The surface this nanobody covers lies near the C-terminal end of a CENP-V/GFA domain-containing protein from Pseudomonadota. It is a helical stretch with neighbouring loops, where charged side chains are mixed with leucines and alanines. Every structure here is computed, and every change in binding is a model's prediction rather than a measurement.

The target: MDEIFEGSCFCGRIHYRMRGRPMFIHCCHCTDCQQQTGGAFAINALIEAERVVIVKGEPVAVTMATDSGHPHDIYRCPQCQTALWSDYGRRRGMFFIRVSTLNRRAEFKPDVHIFTRSKVPWVRLPDDADVFEEYYSTKALWPPESLARREAARLKAGAER

The starting nanobody: QVQLQESGGGLVQAGGSLRLSCAASGRTDIIDSMAWFRQTPGKEREFVAAILLRLGITLYADSVKGRLTISRGNAKNTVSLQMNVLKPDDTAVYYCAALRNGDSDFYLYWGQGTQVTVSS

Here is the predicted structure of the unmutated complex.
């Protein structure tokens, strides 16, 4: 039986459940994340889309253009504008859950810190953190189980096209 | 371009076994993984099993775990699906699929499908 993690927006209109633990967790220090969140970074937990179930309310997708030309959909509460997760068009089948919206957020420590080239200087990272100025190789860094889950999600998403 | 050719389908009694094979040809250097899907009439294609070719990691749908086994075949860029203890519910058209490498590329190549029919 998979463990269930509850999440919600700030105002409580949207509730969701995450079934099981994420494949990998990013702390992103890019300037887009800083602007979009109003914080120093964003923590995203990567998990199969099928493991995320809305139990109350209806989040609204806000589509953003990306440099790659593939859309980036941010699912937000229409009332309080809390971002709950992202869905990248080129990474279909996976959601990037905003860890800060999970009730048990403190249990989801980042596996890596990315885009630290633009990290604000007064934020101090753990001494043992895996840190990347831009990005990293998924195949080189993810555990085998997470790589298998990612591939299954990609295959299922491709089959729906 | 990648071409996929399935073989090994047919009619079998419940409790029996079949071995499906899929051979990839063409630009096989761009393939990360190969998979089997199945489809019954009126339903969407269902994931069955996959193998990541470089690492040999295998994945299974819960409904087939323990009964179906995906493995590399004898020939380069060939995969097999060993199907044991077959049930009438396993009756479907089985499709081989190949996933192109790349983080942002979800392009699947598909075979033509092979019919598996399990009679009681």
């Amino acid at each position: 039986m998979d463990e269930i993690f509850e999440g919600s927006c700030f105002c409580g209109r949207i509730h969701y459940r995450m079934r099981g633990r994420p494949m990998f967790i990013h702390c992103c220090h890019c300037t887009d994340c800083q602007q979009q969140t109003g914080g120093a970074f964003a923590i995203n937990a990567l998990i199969e889309a099928e493991r995320v179930v809305i139990v109350k309310g209806e989040p609204v997708a806000v589509t953003m253009a990306t440099d790659s030309g593939h859309p980036h959909d941010i699912y937000r509460c229409p009332q309080c504008q809390t971002a709950l997760w992202s869905d990248y068009g080129r990474r279909r089948g996976m959601f990037f859950i905003r860890v800060s919206t999970l009730n048990r957020r403190a249990e989801f420590k980042p596996d890596v810190h990315i885009f630290t080239r633009s990290k604000v200087p007064w934020v101090r990272l753990p001494d043992d953190a895996d840190v990347f100025e831009e990005y990293y190789s998924t195949k080189a860094l993810w555990p085998p189980e997470s790589l298998a889950r990612r591939e299954a999600a990609r295959l299922k998403a491709g089959a729906e096209r | 371009q990648v071409q996929l050719q399935e073989s090994g389908g047919g009619l079998v009694q419940a409790g029996g076994s079949l071995r499906l094979s899929c051979a990839a040809s063409g630009r096989t250097d761009i393939i990360d993984s190969m998979a089997w899907f199945r489809q019954t009439p009126g339903k969407e294609r269902e994931f069955v099993a996959a193998i990541l070719l470089r690492l040999g990691i295998t994945l299974y749908a819960d409904s087939v775990k323990g009964r179906l086994t995906i493995s590399r075949g004898n020939a380069k860029n060939t995969v097999s699906l060993q199907m044991n203890v077959l049930k009438p519910d396993d009756t479907a058209v089985y499709y081989c699929a190949a996933l192109r490498n790349g983080d942002s590329d979800f392009y699947l190549y598909w075979g033509q499908g092979t019919q598996v029919t399990v009679s009681s």

Numbering runs sequentially along each chain, without an antibody numbering scheme. Each trial makes its swaps on the best design so far and is compared with it.

Trial 1. Is pairing S33I in CDR1 with L108P in CDR3 predicted to make a weaker binder?

Result: Yes, weaker in the model. The binder's S33 hydrogen-bonds to target E151, and its L108 rests against target G158 and A159. The variant has no reliable pose, so its contacts cannot be read. Isoleucine lacks serine's hydroxyl and is bulkier, while proline constrains the backbone, so either could be responsible.

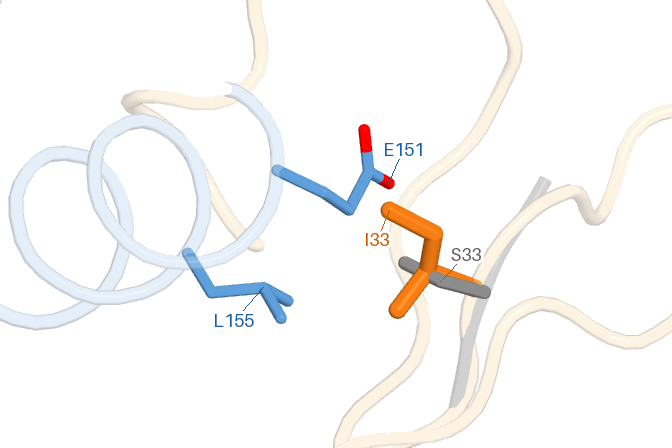
S33I near target E151 and L155, with the old side chain gray, the new one orange and the target's residues blue. Throughout, dashed lines are the polar contacts of just the one model drawn; the text counts only contacts that most of the models share.

Trial 2. Might S33R, together with S104G in CDR3, be expected to bind more poorly?

Result: Yes, poorer binding is expected. Arginine could in principle form a salt bridge with target E151, but it needs far more room than serine. The binder's S104 only grazes target H70 and R90, though glycine there could loosen the loop. The model finds no convincing placement, and the two effects cannot be separated.

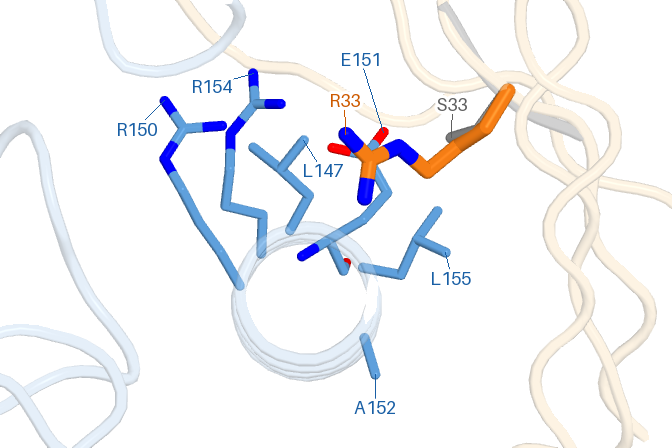
S33R among target residues including R150, E151 and R154.

Trial 3. Is the variant with L52R in CDR2 and L108N predicted to bind more strongly?

Result: No, it appears to bind more weakly. Both leucines lie against the target, L52 at E151 and L108 at G158 and A159. Making them polar plausibly costs that packing, although the new pose is too uncertain to show it.

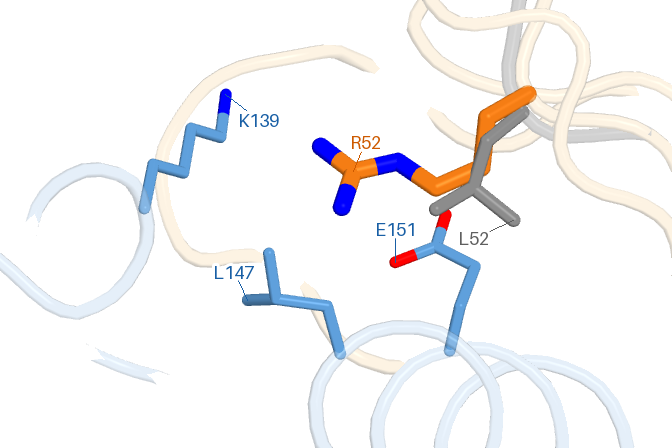
L52R beside target K139, L147 and E151.

Trial 4. Are S33D and the CDR2 swap L59P expected to increase affinity?

Result: No; a decrease is expected, and no clear pose emerges. Aspartate would put a negative charge next to target E151. Proline would replace a leucine that covers target A148 and A152, and might distort the binder's backbone too.

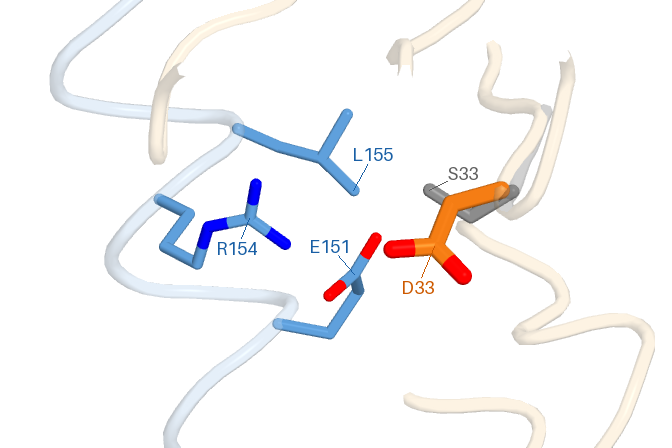
S33D beside target E151, R154 and L155.

Trial 5. Is D105F, in CDR3, predicted to improve on the best design so far?

Result: No, it is a predicted step backward. The binder's D105 has no consistent contact with the target, yet with phenylalanine there the model can no longer place the binder reliably. The contacts do not explain this; perhaps the aspartate helps shape the loop.

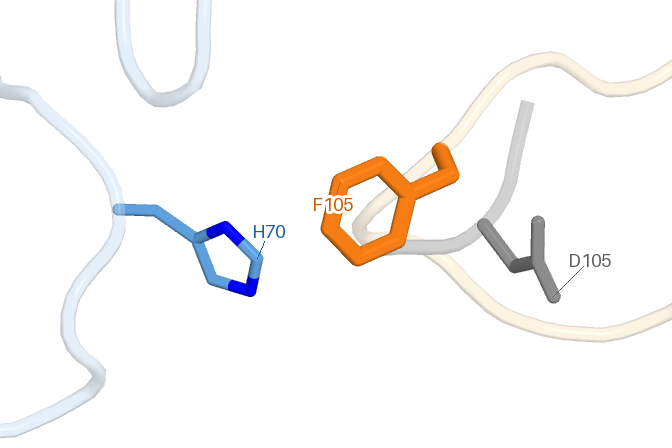
D105F with target H70.

Trial 6. Do L59R and L108Y make a weaker binder in the model?

Result: Yes, a weaker one is predicted. The original leucines meet small nonpolar target residues, L59 at A148 and A152, L108 at G158 and A159. A long charged chain or a large ring may fit those spots poorly, but without a dependable pose that remains a guess.

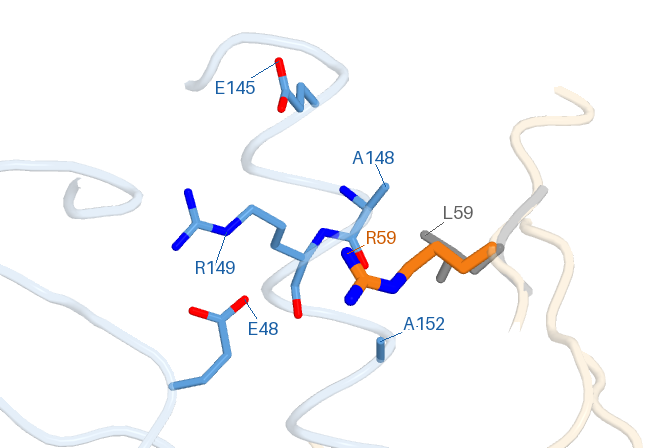
L59R near target E145, A148, R149 and A152.

Trial 7. Might the CDR3 swaps G102P and S104H be expected to bind more poorly?

Result: No; predicted binding is far better. Where S104 only brushed the target, H104 lies against target Y135 and makes a backbone hydrogen bond to target R92. P102 keeps glycine's backbone bond to target R154 and adds one to R150.

The neighbours adjust too. The binder's N101 now hydrogen-bonds to target K139 and E151, and its D32 no longer sits close to the like charge of E151, while L99 and L108 lose some packing. A ring on the tyrosine and a stiffer loop could both help, so the credit belongs to the pair. Both swaps are carried forward.

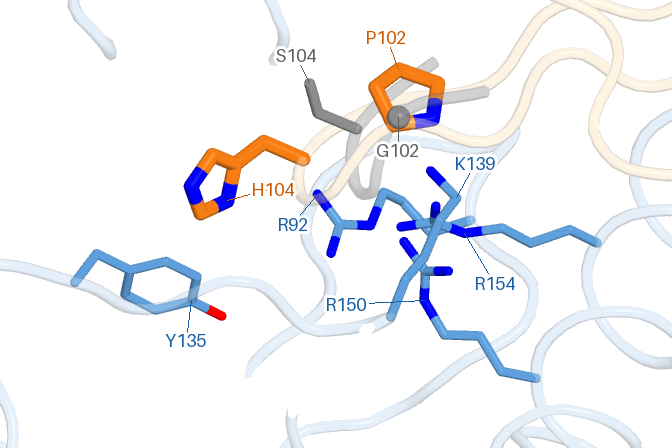
S104H and G102P with target R92, Y135, K139, R150 and R154.

Trial 8. Is the variant with S33K and H104Q predicted to bind more strongly?

Result: No, it appears to bind much more weakly, with no settled pose. Lysine complements the charge of target E151 but, like arginine, may be too long for this spot. Glutamine stays polar while giving up the ring that lay on target Y135.

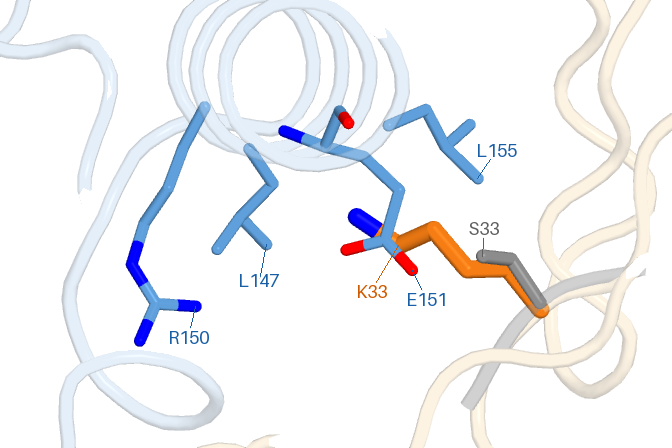
S33K near target L147, R150, E151 and L155.

Trial 9. Are D105E and F106W, both in CDR3, expected to increase affinity?

Result: No; a large decrease is expected. By now the binder's D105 makes a backbone hydrogen bond to target R154, whereas E105 merely skims target H70. F106 packs against target R91, R92, R154 and G158; tryptophan keeps R154 and G158 and reaches A157, but leaves R91 and R92. Hydrogen bonds from the binder's P102 to target R150 and from its D103 to the target T138 backbone also vanish. Together, these conservative enlargements seem to unseat the loop.

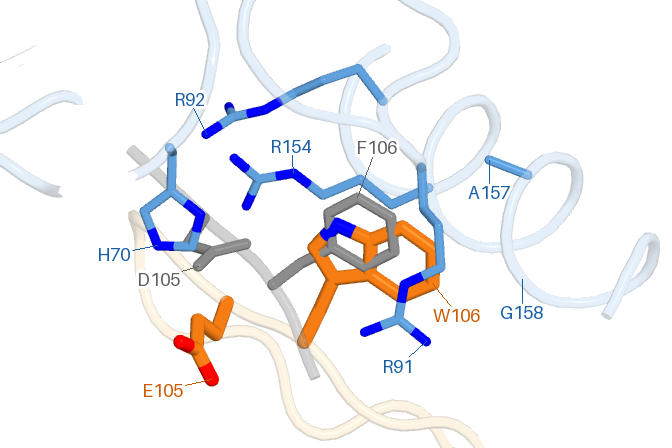
F106W and D105E with target H70, R91, R92, R154, A157 and G158.

Trial 10. Are the CDR2 swaps L52I and R54N predicted to improve on the best design so far?

Result: No, they are a large predicted step backward. The binder's L52 sits on target A148 and E151, while its R54 has only glancing contact with target K139 and L147. Isoleucine branches closer to the backbone and may fit differently, but the pose is unresolved and the loss of arginine could matter as well.

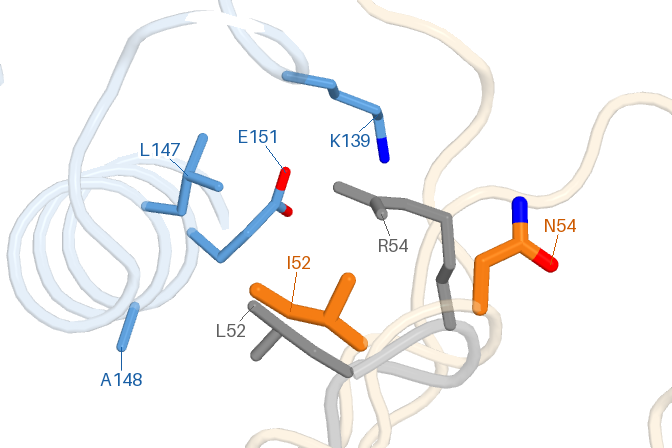
L52I and R54N near target K139, L147, A148 and E151.

Trial 11. Do D32E in CDR1 and D103Y in CDR3 weaken predicted binding?

Result: Yes, predicted binding is far weaker. The binder's D32 forms a salt bridge with target K139, and its D103 hydrogen-bonds to both the side chain and backbone of target T138. Glutamate keeps the charge at a longer reach, while tyrosine cannot mimic a compact carboxylate. No trustworthy pose shows which matters more.

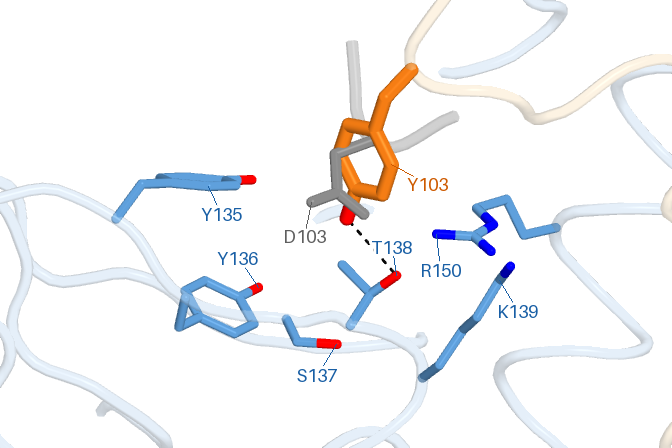
D103Y near target Y135, S137, T138 and K139.

Trial 12. Might P102L, in CDR3, be expected to bind more poorly?

Result: No; the model expects better binding. The contacts do not explain why. Proline's backbone bonds to target R150 and R154 go, and leucine makes only light contact with R154. The binder's L99 regains packing on R154 but leaves target E151, while its A35 and N101 lose contacts with target L155 and K139, respectively. Proline's rigidity is apparently unnecessary, and L102 is carried forward.

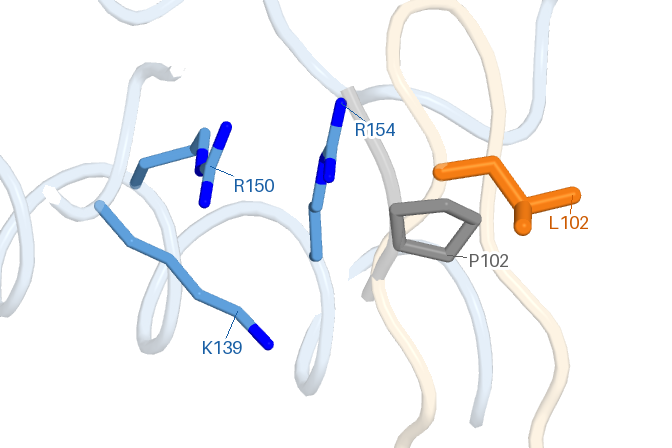
P102L with target K139, R150 and R154.

Trial 13. Is the variant with L52G and L59K, both in CDR2, predicted to bind more strongly?

Result: No, it appears to bind much more weakly and has no credible pose. Glycine removes the side chain covering target A148 and E151, and lysine brings a charge to target A152. Both plausibly erode the nonpolar contact between CDR2 and the helix.

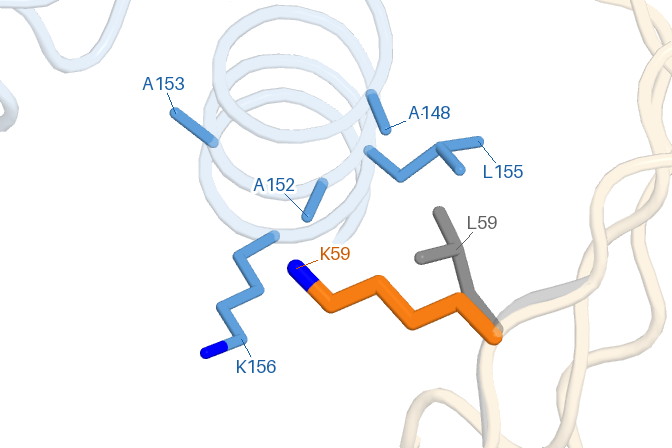
L59K near target A148, A152, L155 and K156.

Trial 14. Are N101L and L102G, in CDR3, expected to increase affinity?

Result: Yes, an increase is expected. The binder's N101 had hydrogen-bonded to target E151 and R154; L101 instead nestles among target K139, L147, R150 and E151. Charged side chains have hydrocarbon stems, and together with L147 these can make a good seat for leucine. G102 restores a backbone bond to target R150.

The pose also shifts. The binder's F37, R45 and R54 gain packing on target G158, A159 and L147, respectively, while its I57 leaves target P144 and A148, and S33 loses its packing on E151. Neither swap is isolated, and both are carried forward.

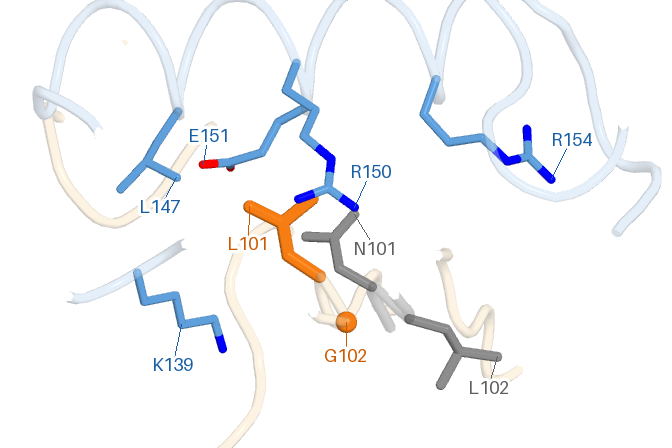
N101L and L102G with target K139, L147, R150, E151 and R154.

Trial 15. Is S33W predicted to improve on the best design so far?

Result: No, it is a large predicted step backward. The serine's hydrogen bond to target E151 gives way to the largest side chain available, and the model cannot settle on a pose. This swap comes alone, so the loss belongs to position 33, probably through crowding against the helix.

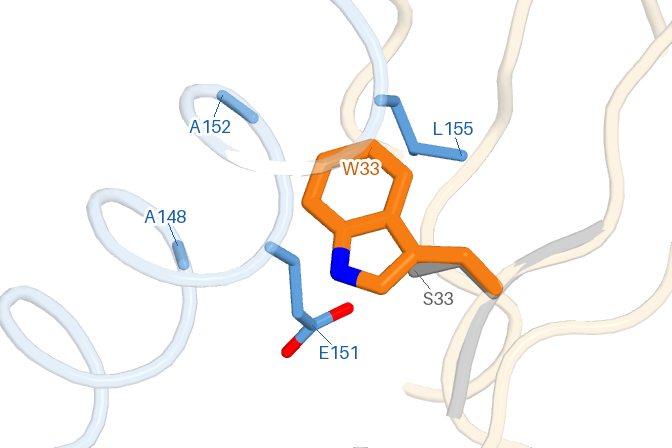
S33W near target A148, E151, A152 and L155.

Trial 16. Is D103I predicted to make a weaker binder?

Result: Yes, far weaker in the model, with no firm placement. The binder's D103 lies against target Y135 and hydrogen-bonds to target T138. Isoleucine's side chain cannot make those bonds, suggesting that this part of CDR3 needs a polar anchor.

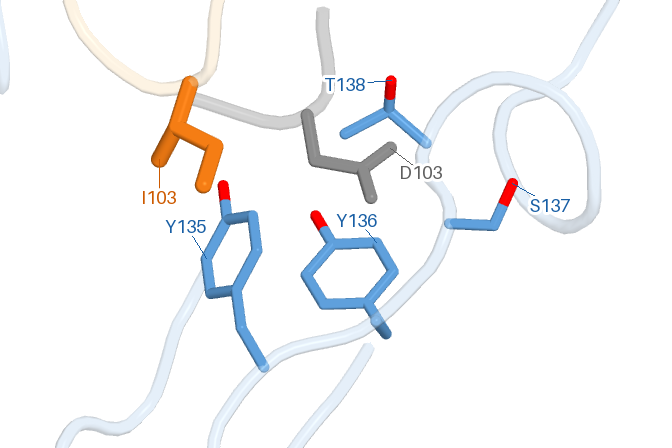
D103I beside target Y135, Y136, S137 and T138.

Trial 17. Might L52K be expected to bind more poorly?

Result: Yes, much poorer binding is expected. Lysine might seem a natural partner for target E151, but it replaces a leucine fitted against that residue and A148, and the pose becomes uncertain. Given the other variants here, leucine's particular shape seems more useful than an opposite charge.

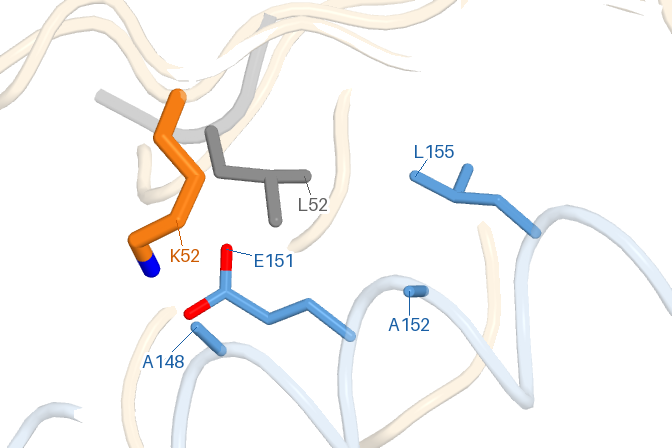
L52K near target A148, E151, A152 and L155.

Trial 18. Is the S33A variant predicted to bind more strongly?

Result: No, it appears comparable. Alanine gives up the hydrogen bond to target E151 and only brushes target L155. The binder's L101 also loses contact with target L147, and its G102 loses the bond to target R150. Since every larger residue tried at 33 appears in a poorer variant, small size probably matters more than the hydroxyl. Serine stays.

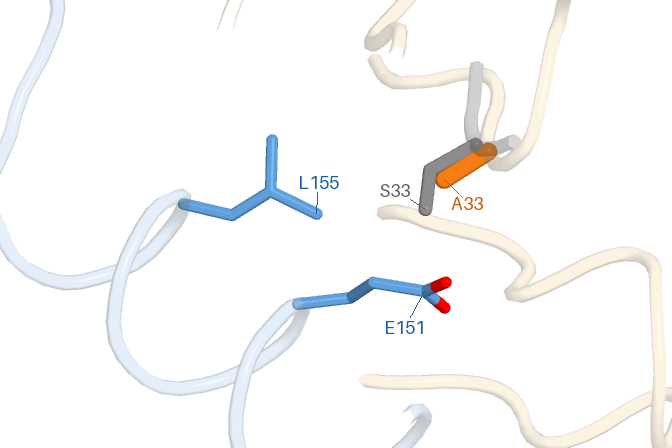
S33A with target E151 and L155.

The best design overall comes from trial 14. It is predicted to bind far better than the start, with a confidently modelled interface. Position 102 has returned to glycine, so only N101L and S104H distinguish it from the starting nanobody.

Its sequence: QVQLQESGGGLVQAGGSLRLSCAASGRTDIIDSMAWFRQTPGKEREFVAAILLRLGITLYADSVKGRLTISRGNAKNTVSLQMNVLKPDDTAVYYCAALRLGDHDFYLYWGQGTQVTVSS

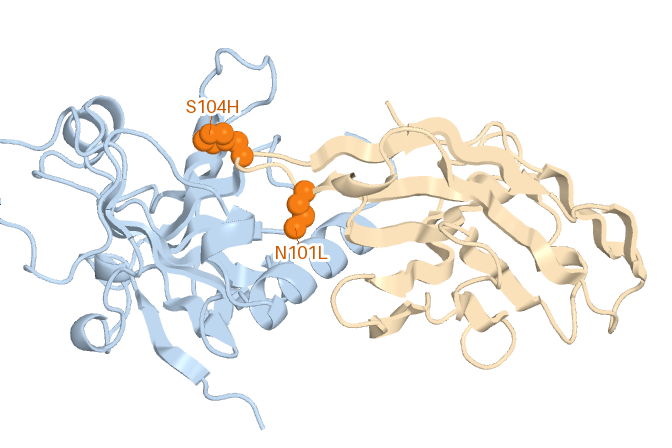
The final complex, with the target pale blue, the binder pale orange and the side chains that differ from the start as orange spheres.

What does this target want from a binder? In CDR3, the predictions favor leucine at 101 against target L147 and the surrounding charged side chains, aspartate at 103 bonding to target T138, and histidine at 104 against target Y135 and R90, hydrogen-bonded to R91. They favor keeping D105 and F106 beside the target's arginines. Position 102 is more forgiving, with glycine, proline and leucine each appearing in an improved design.

Along the helix, they favor a small residue at 33, serine or alanine, and leucine at 52. They also lean toward keeping the binder's D32 paired with target K139, L59 on target A152 and L108 on target A159, though these positions change only in paired swaps. The binder's framework residues F37, F47 and W110 add untested nonpolar cover over target L155 to A159.

The predictions argue against bulk at 33, a hydrophobic replacement for D103 or D105, and trading a well-fitted leucine for a positive charge simply because target E151 is nearby.